# Designing an antibody against a Vibrio DUF2635 protein

The target is a DUF2635 domain-containing protein from Vibrio, possibly shown here as just one of its domains. The binder is an antibody Fv, with each chain numbered sequentially. All structures and binding effects are computed predictions, not laboratory measurements.

Target sequence: MNKAKTANAPKTELILAPNKGLLVRHPDGKPLSKEGEKVKRTAYWVRRLKDKSVIELEKLPEKKAVEAKTPTEDAKA

Starting design: VH: EVKLEESGGGLVQPGGSMKLSCAASGFAMSILNFDWVRQSPEKGLEWVAEIKDMMNSFATNYAESVKGRFTISRDDSRSVVYLQMNNLKPEDTGIYYCTGADSMYWGQGTTLTVSS VL: DIVLTQSPASLAVSLGQRATISCRASESVELLNVDLMNWFQQKAGQPPKFLIYAASSLHSGVPARFSGSGSGTDFSLIIHPVEEDDTAVYFCQQVVKTPFTFGGGTKLEIK

In silico complex, binder last:
Amino acid sequence: MNKAKTANAPKTELILAPNKGLLVRHPDGKPLSKEGEKVKRTAYWVRRLKDKSVIELEKLPEKKAVEAKTPTEDAKA
Amino acid sequence: EVKLEESGGGLVQPGGSMKLSCAASGFAMSILNFDWVRQSPEKGLEWVAEIKDMMNSFATNYAESVKGRFTISRDDSRSVVYLQMNNLKPEDTGIYYCTGADSMYWGQGTTLTVSS
Amino acid sequence: DIVLTQSPASLAVSLGQRATISCRASESVELLNVDLMNWFQQKAGQPPKFLIYAASSLHSGVPARFSGSGSGTDFSLIIHPVEEDDTAVYFCQQVVKTPFTFGGGTKLEIK
Repeated sequence: MNKAKTANAPKTELILAPNKGLLVRHPDGKPLSKEGEKVKRTAYWVRRLKDKSVIELEKLPEKKAVEAKTPTEDAKA
Repeated sequence: EVKLEESGGGLVQPGGSMKLSCAASGFAMSILNFDWVRQSPEKGLEWVAEIKDMMNSFATNYAESVKGRFTISRDDSRSVVYLQMNNLKPEDTGIYYCTGADSMYWGQGTTLTVSS
Repeated sequence: DIVLTQSPASLAVSLGQRATISCRASESVELLNVDLMNWFQQKAGQPPKFLIYAASSLHSGVPARFSGSGSGTDFSLIIHPVEEDDTAVYFCQQVVKTPFTFGGGTKLEIK
């Protein structure tokens, strides 16, 4: 019930990240976030999926504001 | 902001040639496909040609009615898309639009008239 | 080639009422579970204006009284409530495969 609707239903947005090693940009030239970014389901982005310039993510990676600056990365790296 | 601006239209005799230009300011050219679309009262809106992005090796496609006569090209270093039109026919008369990103962006158009 | 058939060719709608414009495709316009159907508005002397993409998604800045629906081969543009400013010709376009064909257009008048 919920899985079929959620998994296969048309969406207004896609969550996309560049495929490994590729520089991918919005039509206006801004870079697509390497961690992933919500974008609109335009033909531009659907074609980037078809040609494998981007990959679709199930959800945005969890970005904890605190974890982005954890002492572990600063102190131990 | 992004902008498309066509130029090069005018009056030409049947059998003649014309080259249209499309200045594409504000775009990161190499990642975008561009198209030419024309419009006439008789035929409405008609897709003419496509040139793909760098990842797709700038591959081109043409409407059957223009194959062998028209050539779409691009010069990304100058941010321009071109349409070379040879052996023009009266039925090629119309307003020619440059479009980008799967018709999301349109220029104002340039008018081609093919008439004796 | 994917043929797009719009109906009606023209319609007159009273101010504040609903306008419904149909576009039927000769084959599916779906790519990767997305219907690649665009809708445009064209006013006299102007280039087409991008309204709707992916059959039902509004382009930025387009009023909410415009909506798109449909899937597969049958699509509609709905304008409700219709306003004076909506007098124009409306076109559908598929962008799933070349040639990227257009519908023949529907002229909307406010009566």

The modelled site on the target comprises a helical stretch from Ala43 to Asp51, the flanking residues Lys40 to Thr42 and Ser53, and a loop from Arg25 to Gly29. Each candidate is built from and compared with the current lead, initially the starting design.

## 1. Heavy N56G

Problem: Heavy Asn56, in CDR-H2, only grazes target Arg48 and Asp51. What does N56G do?

Solution: Predicted affinity is essentially unchanged, so Asn56 stays. Glycine makes no steady target contact, suggesting that the amide contributes little.

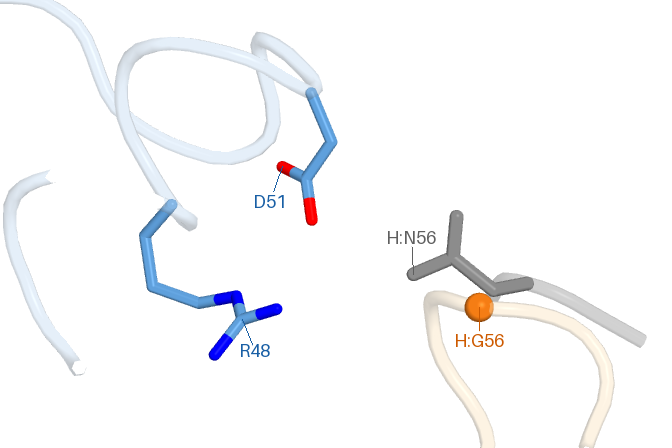
Heavy N56G near target Arg48 and Asp51, with the old side chain gray, the new one orange and target residues blue. Dashes in these pictures mark polar contacts in a single prediction; a bond that most other predictions lack is treated as absent in the text.

## 2. Light S60G

Problem: Light Ser60, in CDR-L2, brushes target Lys40. How does S60G compare?

Solution: It is about as good a predicted binder, and the current lead stands. The candidate's pose is uncertain, so its contacts cannot be interpreted.

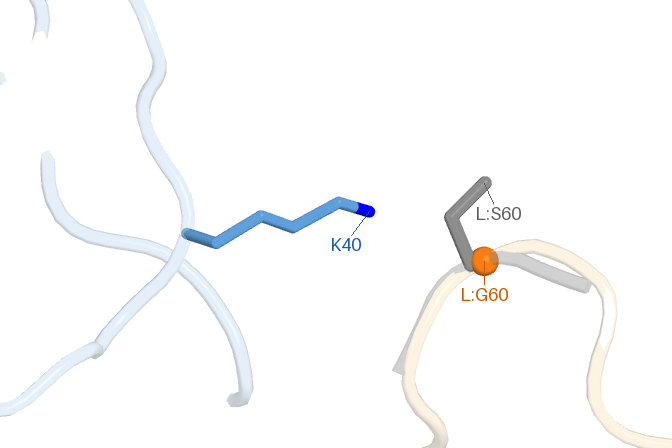
Light S60G near target Lys40.

## 3. Light V95I

Problem: Light Val95, in CDR-L3, hydrogen-bonds through its backbone to target Arg47. What follows from V95I?

Solution: The substitution is predicted to improve binding and enters the current lead. Isoleucine keeps the same bond, so the contacts do not explain the gain. Its extra carbon might help support the loop.

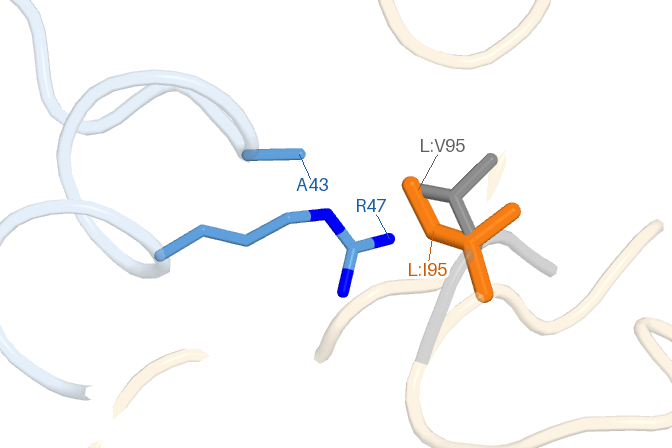
Light V95I with target Ala43 and Arg47.

## 4. Heavy I31R

Problem: Heavy Ile31, in CDR-H1, packs against target Arg25 and Pro27. What is the effect of I31R?

Solution: Predicted affinity barely moves, and Ile31 remains. The arginine loses that packing and puts its positive charge near target Arg25. Both changes look costly, and the contacts leave the tolerance unexplained.

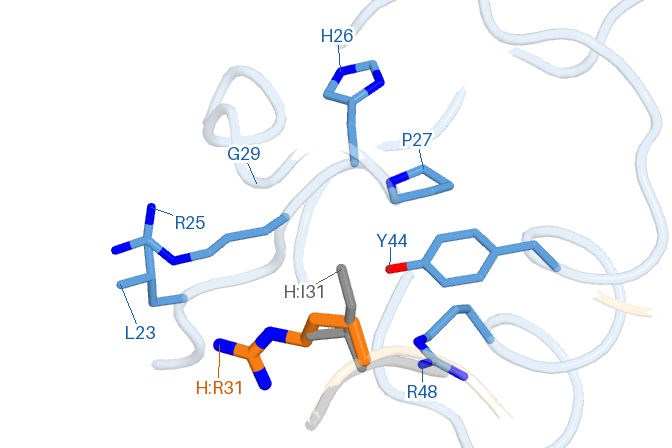
Heavy I31R with target residues including Arg25, Pro27 and Tyr44.

## 5. Light E30K

Problem: Light Glu30, in CDR-L1, has no steady target contact. How does the charge reversal E30K fare?

Solution: It is computed to be neutral and is not kept. Lysine finds no lasting partner either, so this position probably lies too far from the target for its charge to matter.

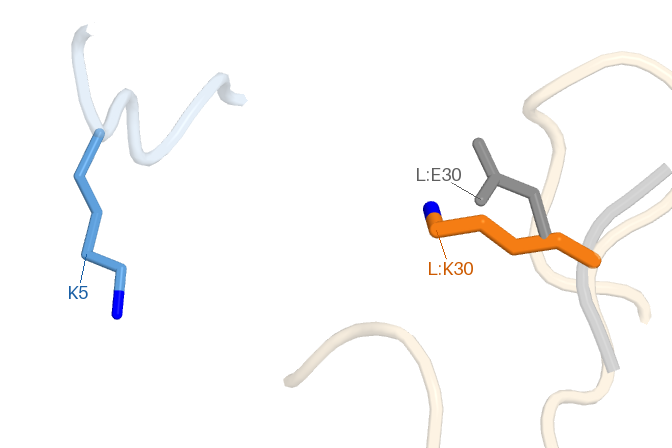
Light E30K with target Lys5.

## 6. Heavy D102G

Problem: Heavy Asp102, in CDR-H3, rests against target Ala43 and forms a salt bridge with target Arg47. What does D102G do?

Solution: It is predicted to weaken binding, so Asp102 stays. No reliable pose emerges, but glycine cannot form the salt bridge, which is the likely cost.

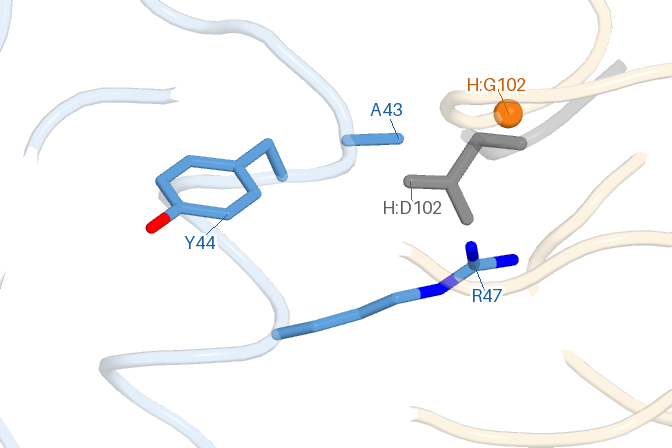
Heavy D102G with target Ala43, Tyr44 and Arg47.

## 7. Heavy D102F

Problem: With heavy Asp102 still contacting target Ala43 and Arg47, how does the aromatic substitution D102F compare?

Solution: This candidate is a poorer predicted binder and is set aside. Its placement is uncertain. An aromatic ring can stack against arginine, but here it apparently cannot replace a compact carboxylate.

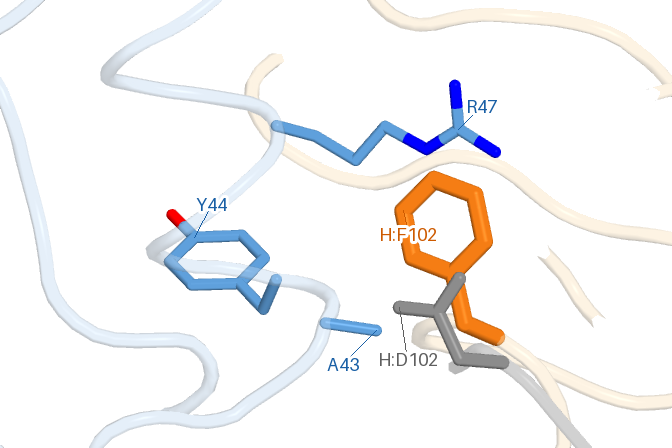
Heavy D102F with target Ala43, Tyr44 and Arg47.

## 8. Heavy D53I

Problem: Heavy Asp53, in CDR-H2, forms a salt bridge with target Arg48. What follows from D53I?

Solution: Predicted affinity decreases, and Asp53 is retained. The model cannot place this candidate confidently. Isoleucine offers neither charge nor hydrogen-bonding groups in its side chain, so target Arg48 presumably loses a useful partner.

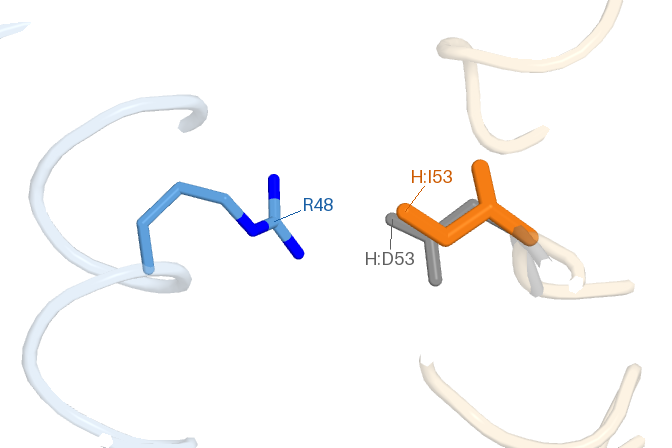
Heavy D53I, laid onto the earlier design's pose, beside target Arg48.

## 9. Heavy I31V

Problem: Heavy Ile31 lies against target Arg25 and Pro27. What is the effect of I31V, which removes one carbon?

Solution: It is predicted to strengthen binding and joins light V95I in the current lead. Valine keeps both contacts and adds target Tyr44. The shorter branched side chain may settle more snugly between the target's loop and helix than isoleucine or arginine can.

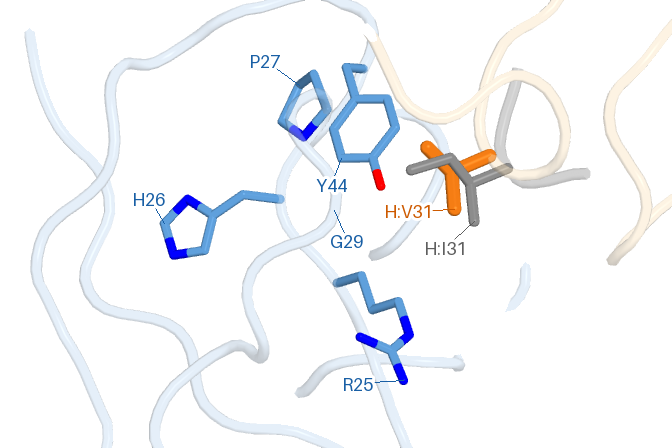
Heavy I31V with target residues including Arg25, Pro27 and Tyr44.

## 10. Heavy A28V

Problem: Heavy Ala28, in CDR-H1, skims target Pro27, Asp28 and Gly29. How does A28V fare?

Solution: Predicted binding stays level, and Ala28 remains. Valine does pack against target Asp28 and Gly29, but a nonpolar side chain probably gains little from this polar stretch of loop.

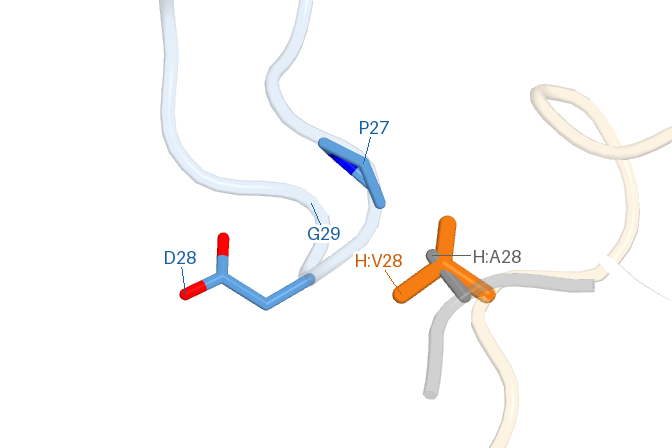
Heavy A28V with target Pro27, Asp28 and Gly29.

## 11. Light I95P

Problem: The backbone of light Ile95 hydrogen-bonds to target Arg47. What does I95P do?

Solution: It is predicted to impair binding severely, so Ile95 stays. Proline keeps the bond and packs against target Ala43. Elsewhere, heavy Met104 gains contact with target Thr42, light Leu36 with target Val46, and light Tyr53 with target Lys40. However, heavy Val31 loses target Pro27 and Tyr44. Proline's constrained backbone may reshape CDR-L3 and shift the whole interface, at a cost the added contacts do not repay.

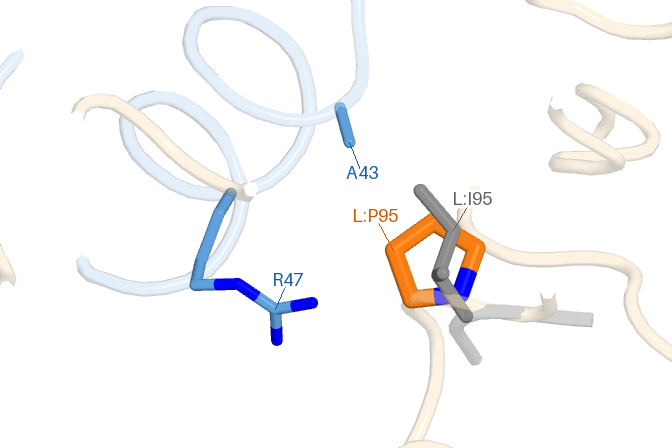
Light I95P with target Ala43 and Arg47.

## 12. Light L32D

Problem: Light Leu32, in CDR-L1, packs against target Leu49 and Lys50. How does L32D compare?

Solution: Predicted affinity decreases sharply, and Leu32 is retained. Aspartate only grazes target Val46, Leu49 and Lys50, forming no salt bridge with the lysine. This patch, including the lysine's hydrocarbon stem, seems to need nonpolar cover more than an opposite charge.

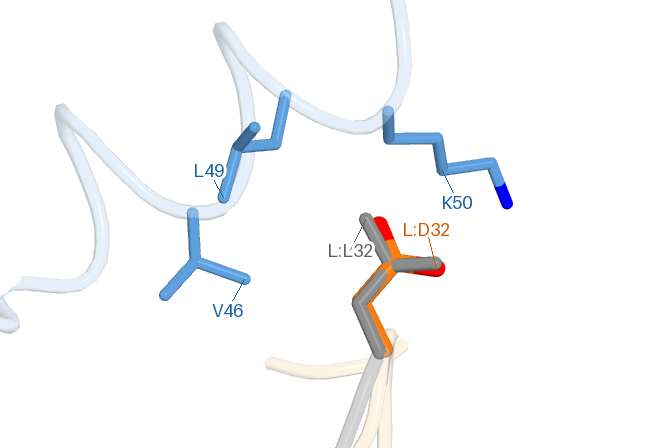
Light L32D with target Val46, Leu49 and Lys50.

## 13. Heavy N56H

Problem: Heavy Asn56 lightly touches target Arg48 and Asp51. What follows from N56H?

Solution: The candidate is a better predicted binder and becomes the current lead. Histidine only brushes target Asp51, while the backbone of heavy Val31 gains a hydrogen bond to target Arg48. Since glycine here changes little, the benefit probably comes from something the ring adds, perhaps a small adjustment of the neighboring loops.

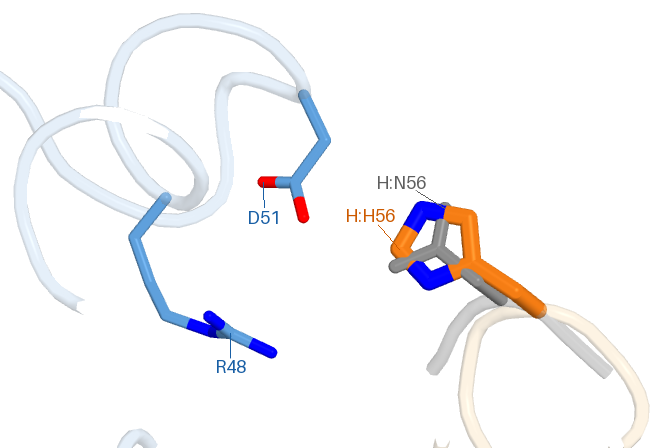
Heavy N56H with target Arg48 and Asp51.

## 14. Heavy M55A

Problem: Heavy Met55, in CDR-H2, rests against target Ser53. What is the effect of M55A?

Solution: The substitution is computed to be roughly neutral, and Met55 stays. Alanine has no steady target contact, which suggests that the methionine's packing against a small polar residue is worth little.

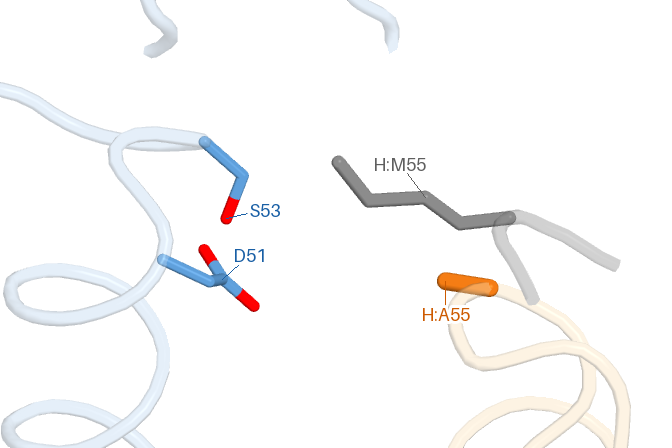
Heavy M55A with target Asp51 and Ser53.

## 15. Light S56Q

Problem: Light Ser56, in CDR-L2, makes no lasting contact with the target. How does S56Q fare?

Solution: Predicted affinity is much the same, so the current lead stands. The longer glutamine just reaches target Lys11 and Arg41, probably too loosely to matter.

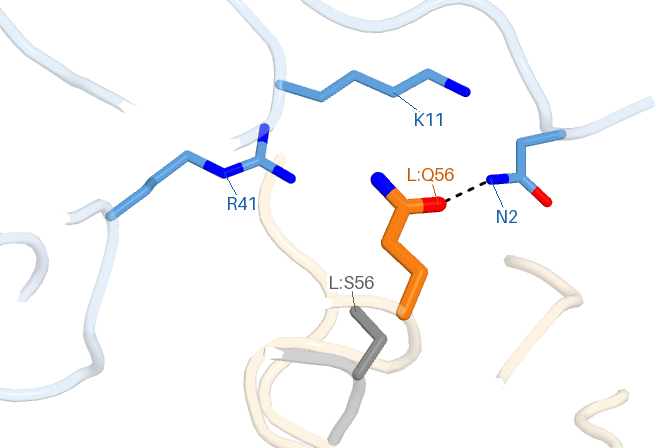
Light S56Q with target Asn2, Lys11 and Arg41.

## 16. Heavy D102L

Problem: Heavy Asp102 now packs against target Ala43, hydrogen-bonds to the backbone of target Tyr44 and forms a salt bridge with target Arg47. What does D102L do?

Solution: It is computed to be strongly unfavorable and is discarded. Leucine keeps only the Ala43 contact. The backbone of light Val96 gains a hydrogen bond to target Arg47, while heavy Ala28 loses its packing against target Asp28. Leucine resembles aspartate in shape, so this result, alongside glycine and phenylalanine, points to the carboxylate as the feature that matters.

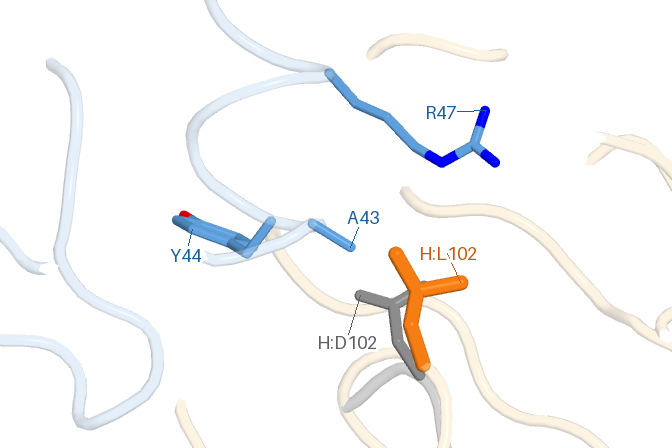
Heavy D102L with target Ala43, Tyr44 and Arg47.

## 17. Light Y53W

Problem: Light Tyr53, a framework residue, packs against target Thr42. How does Y53W compare?

Solution: It is a far poorer predicted binder, and Tyr53 remains. Without a trustworthy pose the cause is uncertain. The larger indole may crowd the interface, or the tyrosine hydroxyl may be missed.

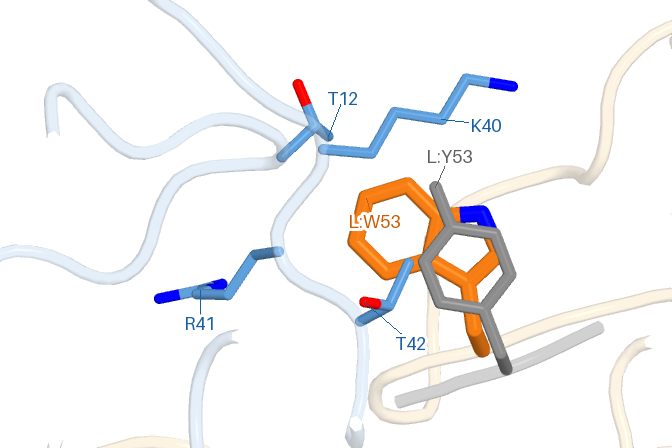
Light Y53W with target Thr12, Lys40, Arg41 and Thr42.

## 18. Light V34T

Problem: Light Val34, in CDR-L1, packs against target Arg41 and Val46. What follows from V34T?

Solution: Predicted affinity increases, and the substitution is carried forward. Threonine keeps both contacts and adds a hydrogen bond to target Arg41. It has nearly valine's shape, with a hydroxyl replacing one methyl, so it likely suits a spot where polar and nonpolar surfaces meet.

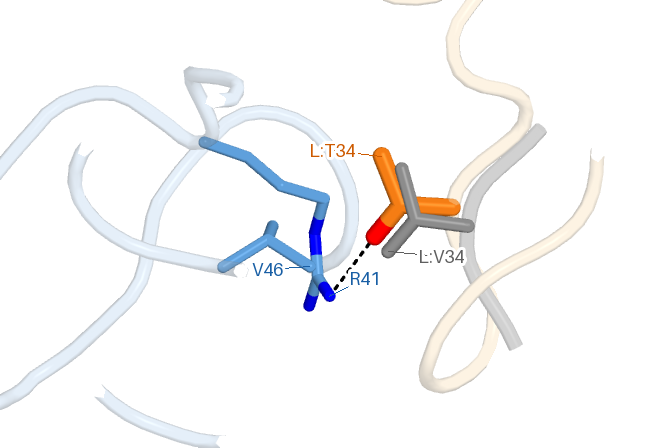
Light V34T with target Arg41 and Val46.

## The resulting design

The best design overall carries heavy I31V+N56H and light V34T+V95I. It is a far better predicted binder than the starting design, and its interface is modelled with confidence. In this model, heavy His56 also hydrogen-bonds to target Asp51.

Final design: VH: EVKLEESGGGLVQPGGSMKLSCAASGFAMSVLNFDWVRQSPEKGLEWVAEIKDMMHSFATNYAESVKGRFTISRDDSRSVVYLQMNNLKPEDTGIYYCTGADSMYWGQGTTLTVSS VL: DIVLTQSPASLAVSLGQRATISCRASESVELLNTDLMNWFQQKAGQPPKFLIYAASSLHSGVPARFSGSGSGTDFSLIIHPVEEDDTAVYFCQQIVKTPFTFGGGTKLEIK

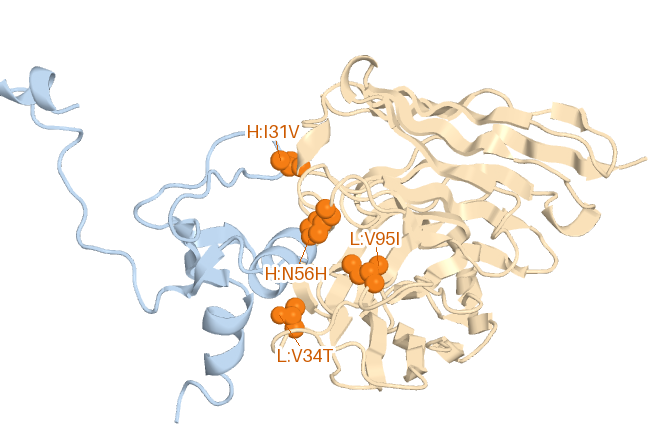
The whole final complex, with the target pale blue, the binder pale orange and side chains that differ from the start as orange spheres.

## What this target wants from a binder

The predictions favor carboxylates facing the two arginines of the target's helix: heavy Asp102 for Arg47 and heavy Asp53 for Arg48. Backbone hydrogen bonds from light Ile95 and heavy Val31, respectively, reach the same two arginines.

Around these, the predictions favor closely fitting nonpolar side chains. Light Leu32 covers target Val46, Leu49 and Lys50, and heavy Val31 sits against target Arg25, Pro27 and Tyr44. Isoleucine is preferred at light 95 and tyrosine at light 53. Polar groups are favored in two further places: threonine at light 34, bonding to target Arg41 while still packing, and histidine at heavy 56, beside target Asp51.

The predictions argue against replacing either aspartate with a nonpolar residue, and against aspartate at light 32, proline at light 95 or tryptophan at light 53. The peripheral substitutions tried at heavy 28 and 55 and light 30, 56 and 60 make little predicted difference.